The target is a guanylate cyclase domain-containing protein from Flavobacteriaceae, and the sequence used here may represent just one of its domains. The site spans several helices, a short strand and neighboring loops, mixing hydrophobic patches with acidic side chains.

Target sequence: MNDISKIVELVEDYLLGDNSFPVRIREKREIKQDEFEILKKGIEKLCDYYKEEDFIPKRIALCFVDISNFFFVPNLSYSESEIERFEDYGIALSELGNKLFSKQSIR

The starting design is a 94-residue minibinder: ETLAAEYDRRIDEKMRQVGGDPGAYAALREFIREHFVEPREEYLQLARDLLAAGDTVPIARVGARLAAIRRRHGLPPDEFRALFKAIRELYKQQ

Predicted complex (target, then binder):
């Protein structure tokens, strides 16, 4: 149970906090691939934990409201490969959010 | 939280600089509005509802709201990526 609380905090830190990926993109700061992999694994653990649950912290739900939108860069400050990588991150996170909030996983 | 609005303004700016056919860009701009800008209002209302709720929320209800938004406004990822790539190509002509 304490492990799930730490995972919730990790996901919130990467998606809603002052050093979150959306904030970093707007501030033109670095996002490392290994940081994204840690976030992705954390969300996958949330999917496993909450598939049998009826309620989830609202802060996690907030993380996935319009999540992919924040990863589509409005300017050309980043290289083309970085832009495509960020788009890949947004798409992957949207798919994980769909899985996390899907009722189909219950049955 | 105005990424779509920023792109829309930059398209307008580029159109003035290039002197291109406004009709050709009007369809692109409306496509962005329908599939990027308009769902933003529904997402914002969901966010407001979540902020007003208690510390936990029903997974099924949130999922249903998100799925409804995707059904009304969503694009397959390949189409969405192609759209933004086209927009970026317009900006490279500066």
């Amino acid at each position: 149970m304490n492990d799930i609380s730490k995972i919730v905090e990790l996901v919130e830190d990467y998606l809603l906090g002052d050093n979150s990926f959306p904030v970093r993109i707007r501030e033109k700061r670095e996002i490392k691939q290994d940081e994204f992999e840690i976030l992705k694994k954390g969300i996958e653990k949330l999917c496993d934990y909450y598939k049998e649950e009826d309620f989830i912290p609202k802060r996690i739900a907030l993380c996935f409201v319009d999540i992919s939108n924040f990863f589509f860069v409005p300017n050309l400050s980043y290289s083309e490969s970085e832009i495509e990588r960020f788009e890949d991150y947004g798409i992957a996170l949207s798919e994980l959010g769909n899985k996390l909030f899907s009722k189909q996983s219950i049955r | 939280e105005t990424l779509a609005a920023e792109y829309d303004r930059r398209i307008d700016e580029k159109m003035r600089q290039v002197g291109g056919d406004p009709g050709a860009y009007a369809a692109l701009r409306e496509f962005i509005r329908e599939h990027f800008v308009e769902p933003r209002e529904e997402y914002l209302q969901l966010a407001r509802d979540l902020l007003a709720a208690g510390d936990t929320v029903p997974i099924a209800r949130v999922g249903a709201r998100l799925a409804a938004i995707r059904r009304r406004h969503g694009l397959p990822p390949d189409e969405f990526r192609a759209l933004f790539k086209a927009i970026r190509e317009l900006y490279k002509q500066q």

All structures and outcomes described here come from calculation, and none from laboratory measurement. Each design applies one or more swaps to the incumbent, the best binder so far, and is compared with it.

## Design 1

Binder Ile59, in helix 3, nestles among target Tyr50, Glu53, Asp54, Phe55, Ile56 and Phe101, with a backbone hydrogen bond to Asp54. Arg88, in helix 4, touches target Leu76 and Ile83 and forms salt bridges with Glu80 and Glu87. What does Ile59Tyr/Arg88Phe do?

Prediction: The modelled interface deteriorates sharply, and the starting design stays. The variant cannot be placed reliably on the target. Tyrosine may crowd the niche at position 59, and phenylalanine cannot form salt bridges, but the effects are not separated.

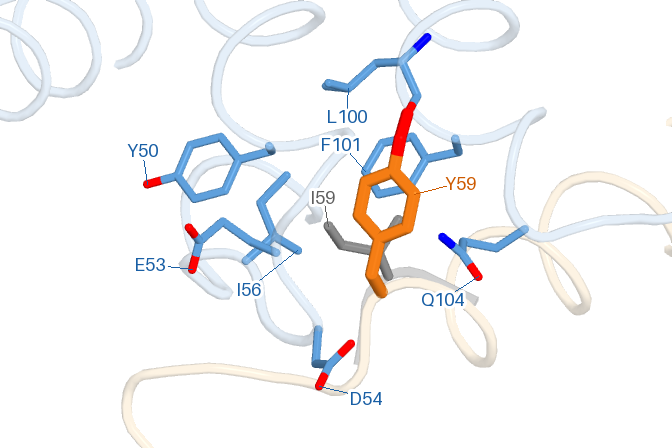
Ile59Tyr, with the old side chain gray, the new one orange, and target residues including Tyr50, Ile56 and Phe101 blue. Here and below, any dashes link polar atoms that lie close in one sampled model; the text goes by what most predictions agree on, which may be fewer bonds.

## Design 2

Leu3, in binder helix 1, rests against target Phe70. How does Leu3Glu fare?

Prediction: The calculation favors it, and it becomes the incumbent. Glu3 has no lasting target contact. Elsewhere, binder Phe36 takes over from Phe80 against target Phe72, and binder Phe84 gains target Glu87 and Ile91, so the benefit may come from a shift in how the binder sits.

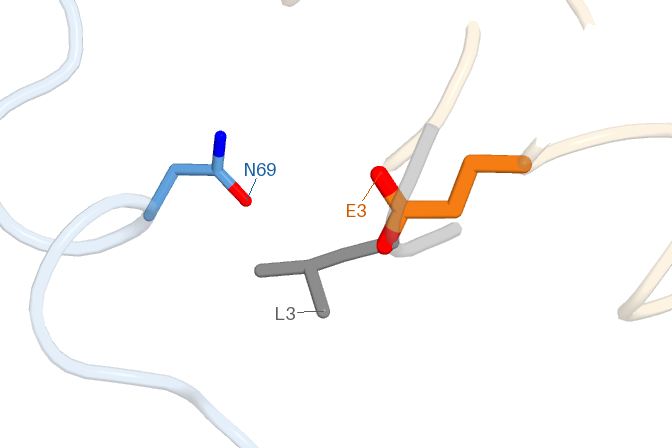
Leu3Glu near target Asn69, with the old binder laid onto the new pose.

## Design 3

Tyr43, in binder helix 2, lies against target Val65 and Asp66. What follows from Tyr43Lys?

Prediction: By the model, this design is less likely to bind, so it is set aside. Lysine keeps both neighbors and adds a salt bridge to Asp66, but binder Phe84 loses target Ile91 and binder Arg88 loses its bridge to Glu84. The new charge pair apparently cannot replace the ring's broad packing surface.

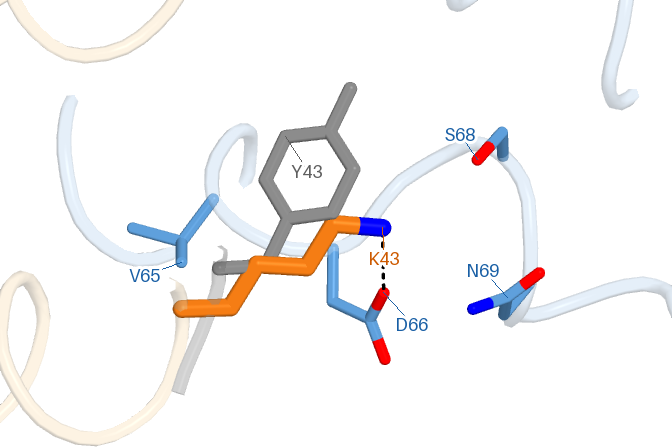
Tyr43Lys with target Val65, Asp66, Ser68 and Asn69.

## Design 4

Thr56, on the binder's strand, touches target Ile56. What is the effect of Thr56Phe?

Prediction: The modelled interface is essentially unchanged, and threonine stays. The ring reaches target Pro57 as well as Ile56, but side-chain bulk here seems to contribute little.

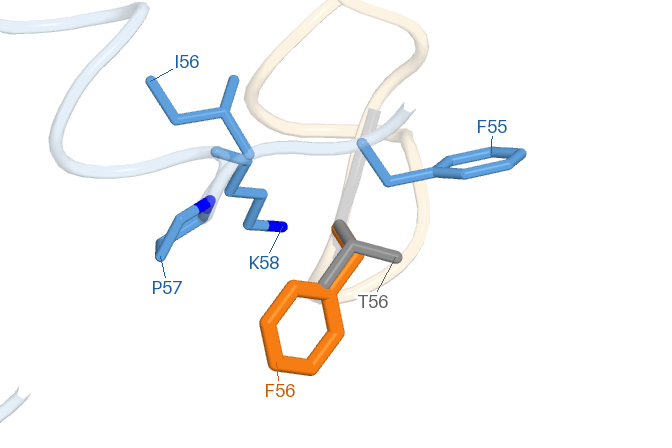
Thr56Phe with target Phe55, Ile56, Pro57 and Lys58.

## Design 5

The binder's Tyr43 still covers target Val65 and Asp66. How does Tyr43Ile compare?

Prediction: It is disfavored by the calculation, and the incumbent stands. Isoleucine touches the same residues, while binder Ile87 gains target Pro74 and binder Phe84 loses Ile91. With both a charged and an aliphatic replacement falling short, tyrosine's size and flat shape probably matter.

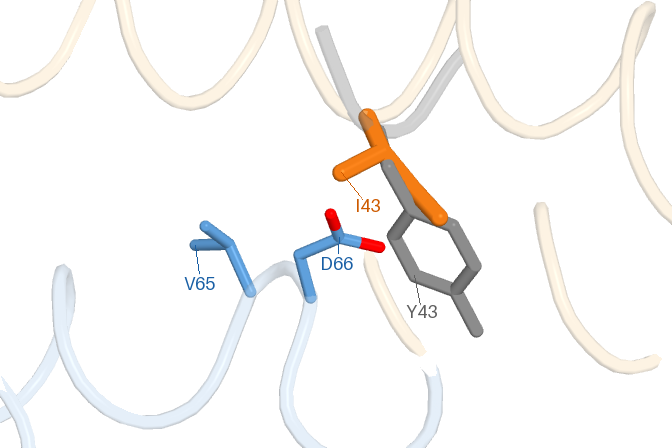
Tyr43Ile beside target Val65 and Asp66.

## Design 6

Phe80, in binder helix 4, only grazes target Ser68 and Ile91. What happens with Phe80Gln?

Prediction: The modelled interface improves, and Gln80 joins Glu3 in the incumbent. Glutamine settles against Ile91, binder Phe84 gains target Ser68, and binder Arg88 gains Pro74. A slimmer, flexible side chain may let this helix fit better than a poorly engaged ring does.

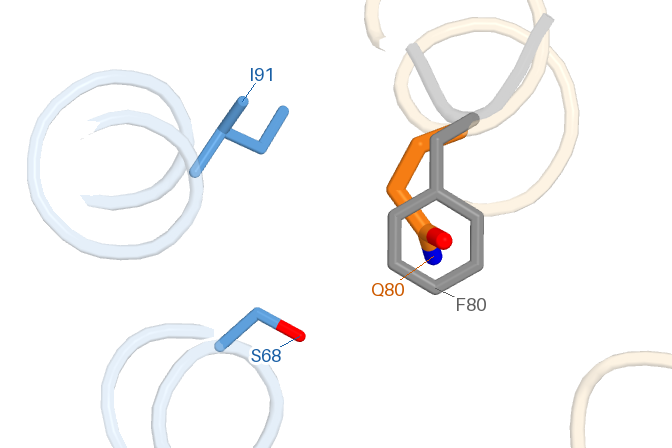
Phe80Gln with target Ser68 and Ile91.

## Design 7

Arg70, in binder helix 3, leans on target Asn98 and hydrogen-bonds to it. What does Arg70Ala do?

Prediction: The calculation has no real preference, so Arg70 is kept. Alanine makes no steady target contact. The lost hydrogen bond may be worth little because water can satisfy the same groups.

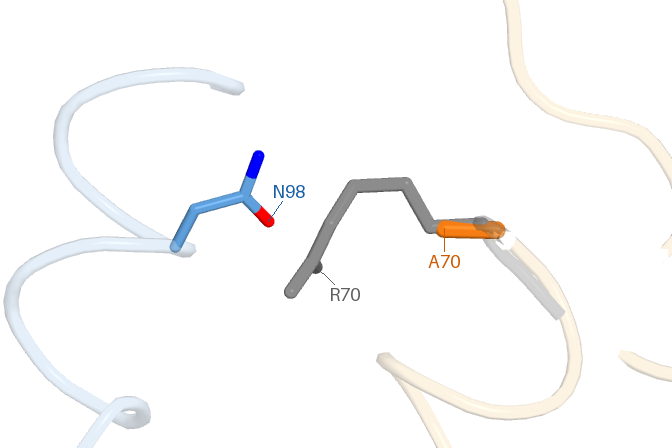
Arg70Ala beside target Asn98.

## Design 8

Binder Tyr43 meets target Val65 and Asp66, while Phe84, in helix 4, sits among target Ser68, Phe72, Glu87 and Ile91. How does Tyr43Ile/Phe84Ile fare?

Prediction: The pair is strongly disfavored by the calculation and is dropped. Ile43 keeps its neighbors, but Ile84 retains only Glu87, and binder Ile87 and Arg88 lose target Phe72. Tyr43Ile alone costs less, though in an earlier incumbent, which suggests that losing the Phe84 ring adds to the damage.

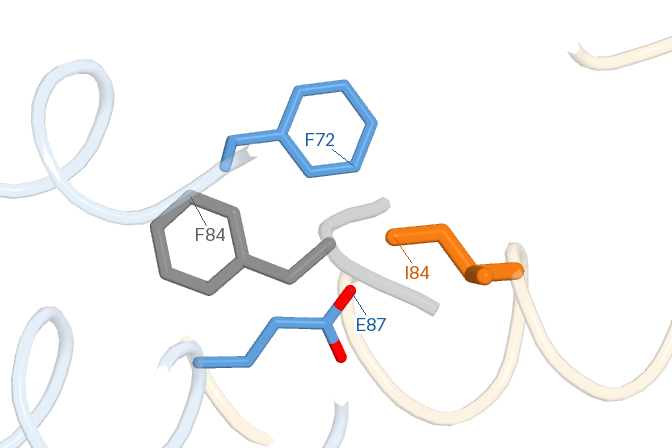
Phe84Ile with target Phe72 and Glu87, the old binder laid onto the new pose.

## Design 9

Phe36, in binder helix 2, contacts the ring of target Phe72. What comes of Phe36Ser?

Prediction: The modelled interface deteriorates, and Phe36 remains. Serine has no persistent contact with the target, probably being too short and polar to replace packing between aromatic rings.

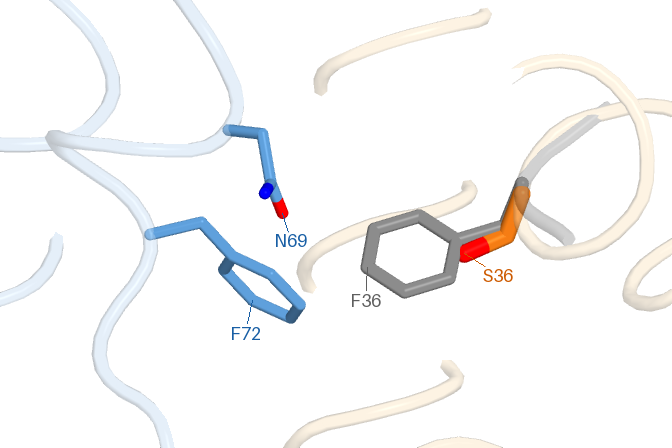
Phe36Ser with target Asn69 and Phe72.

## Design 10

Arg40, in binder helix 2, lies along target Asp66 and Asn69 and forms a salt bridge with Asp66. What is the effect of Arg40Asn?

Prediction: Binding becomes far less likely, by the model, and the incumbent holds. Asparagine merely brushes those residues. It lacks both arginine's reach and its charge, which this spot seems to need.

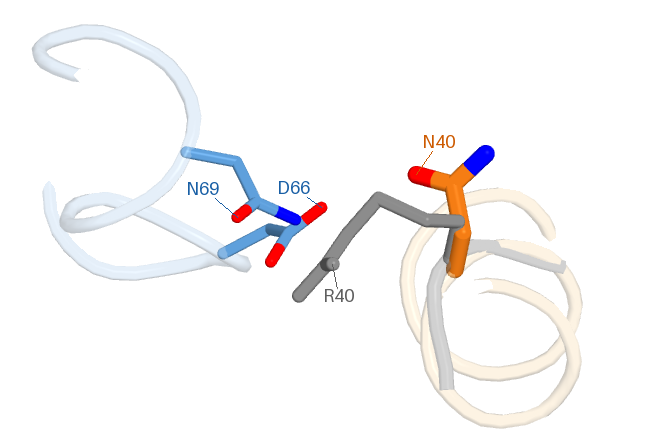
Arg40Asn with target Asp66 and Asn69.

## Design 11

Binder Arg88 now touches target Phe72, Pro74 and Ile83 and forms salt bridges with Glu80, Glu84 and Glu87. How does Arg88Glu compare?

Prediction: The calculation disfavors the swap, so arginine stays. Glu88 keeps Phe72 but puts a negative charge near target Glu87. A new bridge from binder Lys85 to target Glu84 apparently cannot offset the repulsion and lost pairings.

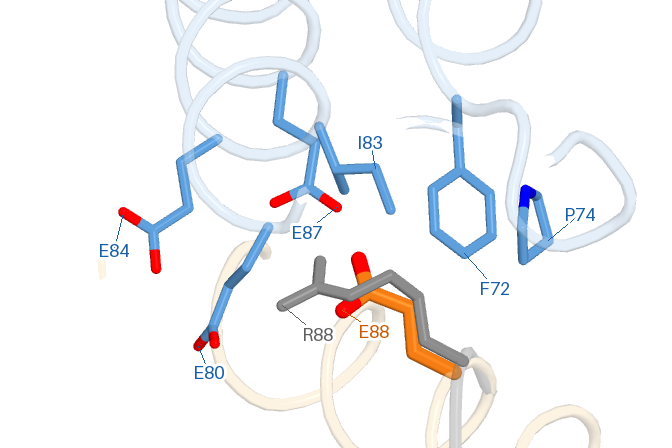
Arg88Glu with target residues including Phe72, Glu80, Glu84 and Glu87.

## Design 12

Binder Phe36 lies against target Phe72. What happens with Phe36Ile?

Prediction: The modelled interface deteriorates greatly, and the swap is discarded. Isoleucine loses Phe72 and only skims target Asn69, which binder Arg40 no longer rests against. Hydrophobicity alone seems insufficient without the ring's reach. The disturbance at Arg40 might explain why isoleucine fares worse than serine.

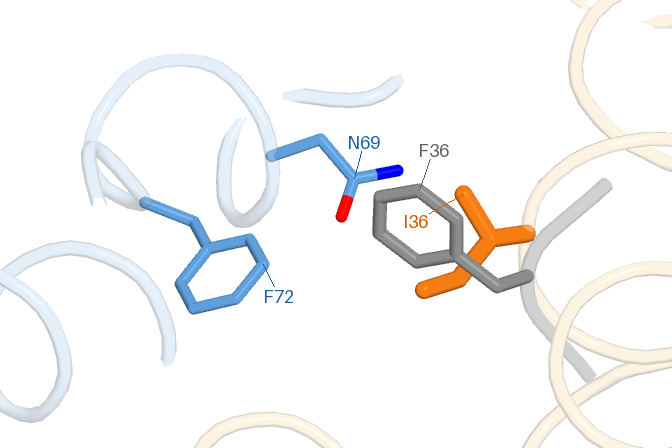
Phe36Ile with target Asn69 and Phe72.

## Design 13

Binder Tyr43 contacts target Val65 and Asp66, and Gly63, in helix 3, scarcely reaches target Phe101. What does Tyr43Lys/Gly63Arg do?

Prediction: This design is less likely to bind, by the model, and neither swap is kept. Lys43 again bridges to Asp66. Arg63 hydrogen-bonds to the backbone of target Phe101 and Ser102 and touches Lys103. Since Tyr43Lys is also disfavored alone, it is the likelier cause.

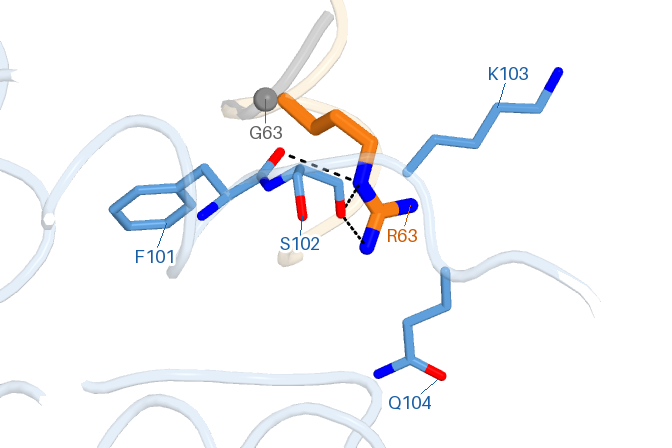
Gly63Arg with target Phe101, Ser102, Lys103 and Gln104.

## Design 14

Binder Asp55, in a loop, and Val57, on the strand, form backbone-to-backbone hydrogen bonds with target Lys58 and Ile56, respectively. Val57 also rests against Lys58. How does Asp55Trp/Val57Met fare?

Prediction: The calculation heavily disfavors it, leaving the incumbent in place. No dependable bound arrangement emerges. The larger side chains may disrupt the strand pairing, which valine's branched shape suits, but neither swap can be singled out.

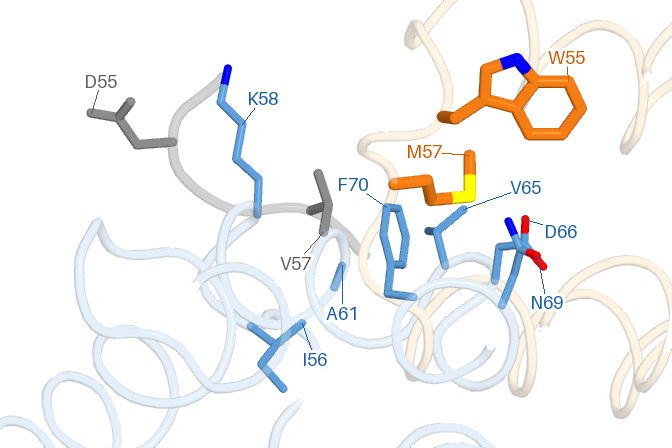
Asp55Trp/Val57Met laid onto the earlier design's pose, with target residues including Ile56, Lys58 and Ala61.

## Design 15

Binder Glu3 has no steady target partner, and Pro58, on the strand, touches target Phe55. What follows from Glu3Leu/Pro58Ser?

Prediction: By the model, this design is more likely to bind, and it becomes the incumbent. Ser58 keeps Phe55, while the restored Leu3 has no lasting target contact. The contacts do not explain the gain, and neither swap is tested alone in this background.

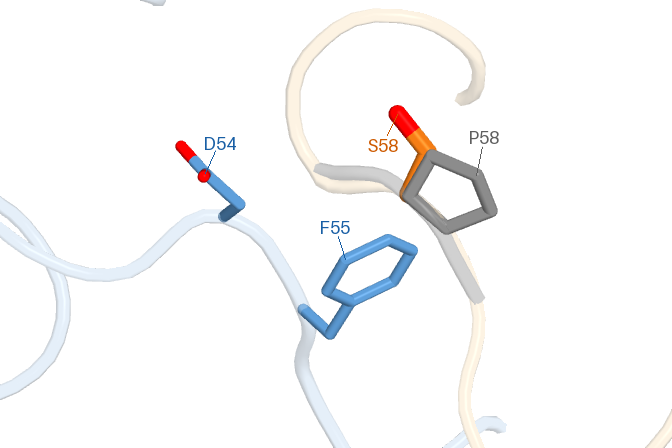
Pro58Ser with target Asp54 and Phe55.

## Design 16

Leu50, in binder helix 2, touches target Ala61 and Leu62, and its backbone hydrogen-bonds to Lys58. Binder Tyr91, in helix 4, lies against target Pro74 and Asn75. What is the effect of Leu50Met/Tyr91Ser?

Prediction: The modelled interface deteriorates, so both swaps are dropped. Met50 keeps leucine's contacts and adds target Val65, but Ser91 hardly reaches its neighbors, and binder Val62 loses Ala61. Losing the tyrosine's packing is a plausible cause, though it is not isolated.

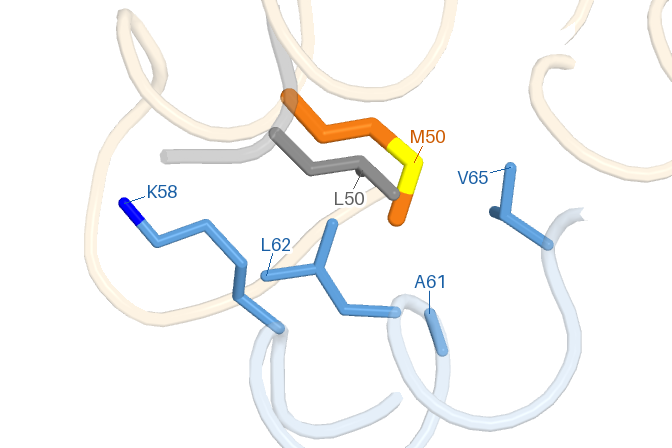
Leu50Met with target Lys58, Ala61, Leu62 and Val65.

## Design 17

Binder Gly63 makes only glancing contact with target Phe101. How does Gly63Lys compare?

Prediction: Binding is about as likely as before, by the model, and glycine stays. Lysine reaches target Phe101, Ser102 and Gln104 and hydrogen-bonds to the Ser102 backbone. Binder Ile59 loses Phe101, however, so gains and losses may cancel.

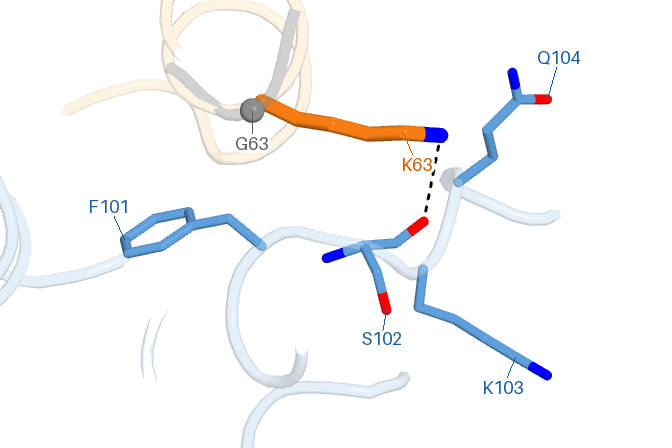
Gly63Lys with target Phe101, Ser102, Lys103 and Gln104.

## Design 18

Binder Thr56 sits against target Ile56. What happens with Thr56Glu?

Prediction: The calculation rates the designs about equally, and the incumbent is retained. Glutamate touches target Phe55 as well as Ile56. As with phenylalanine here, the side chain probably matters less than the backbone pairing around it.

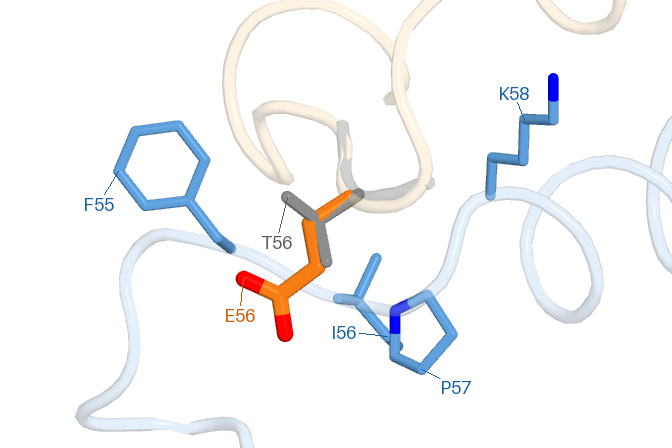
Thr56Glu with target Phe55, Ile56, Pro57 and Lys58.

## Design 19

Binder Leu50 contacts target Ala61 and Leu62, with a backbone hydrogen bond to Lys58. What does Leu50Tyr do?

Prediction: The modelled interface holds roughly level, and leucine is kept. Tyrosine adds target Val65 to Ala61 and Leu62 but loses the hydrogen bond. This patch seems to accept a larger side chain without rewarding it.

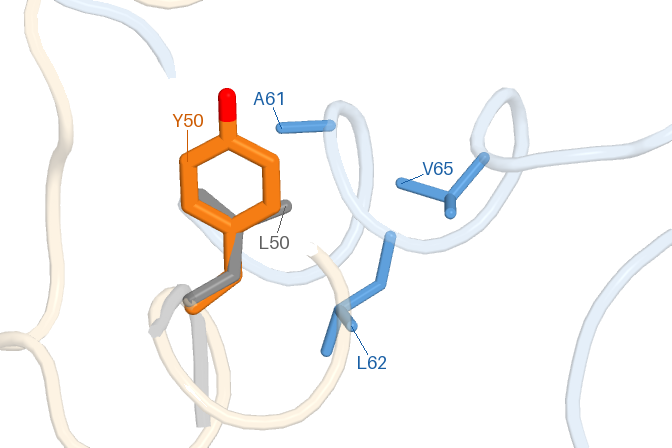
Leu50Tyr with target Ala61, Leu62 and Val65.

## What the predictions favor

The best binder is Design 15, which differs from the start by Pro58Ser/Phe80Gln, position 3 having returned to leucine. The calculation strongly favors it over the start, and its interface is predicted with confidence.

Final sequence: ETLAAEYDRRIDEKMRQVGGDPGAYAALREFIREHFVEPREEYLQLARDLLAAGDTVSIARVGARLAAIRRRHGLPPDEQRALFKAIRELYKQQ

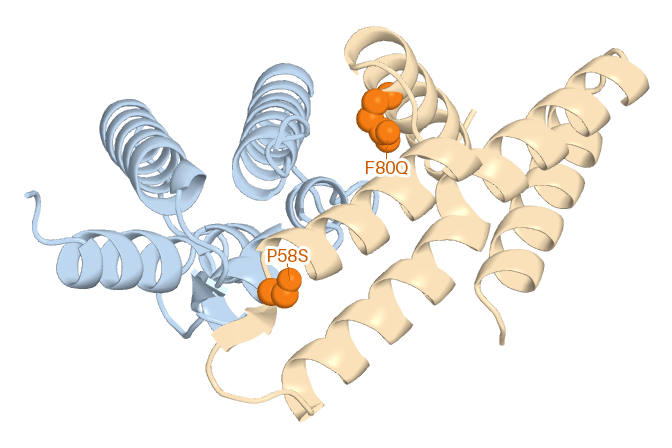
The final complex, with the target pale blue, the binder pale orange, and side chains that differ from the start as orange spheres.

The predictions favor a binder with aromatic rings over the target's nonpolar patches: Phe36 and probably Phe84 against target Phe72, Tyr43 over Val65, and perhaps Tyr91 against Pro74. They also favor long, positive side chains facing the acids, with binder Arg40 at target Asp66 and binder Arg88 among Glu80, Glu84 and Glu87. At binder position 80, beside target Ile91, glutamine is preferred to phenylalanine.

The favored design also pairs the backbone of binder residues 55 and 57 with target Lys58 and Ile56, carries serine at 58, and tucks Ile59 between target Tyr50 and Phe101. Binder positions 50, 56, 63 and 70 tolerate the single swaps tried, and extra contacts there bring no clear predicted gain.

The calculations argue against replacing the rings at 36 and 43 with polar or aliphatic side chains, shortening and neutralizing Arg40, or reversing the charge at 88. On the less certain evidence of paired swaps, added bulk at 55, 57 and 59 is also best avoided.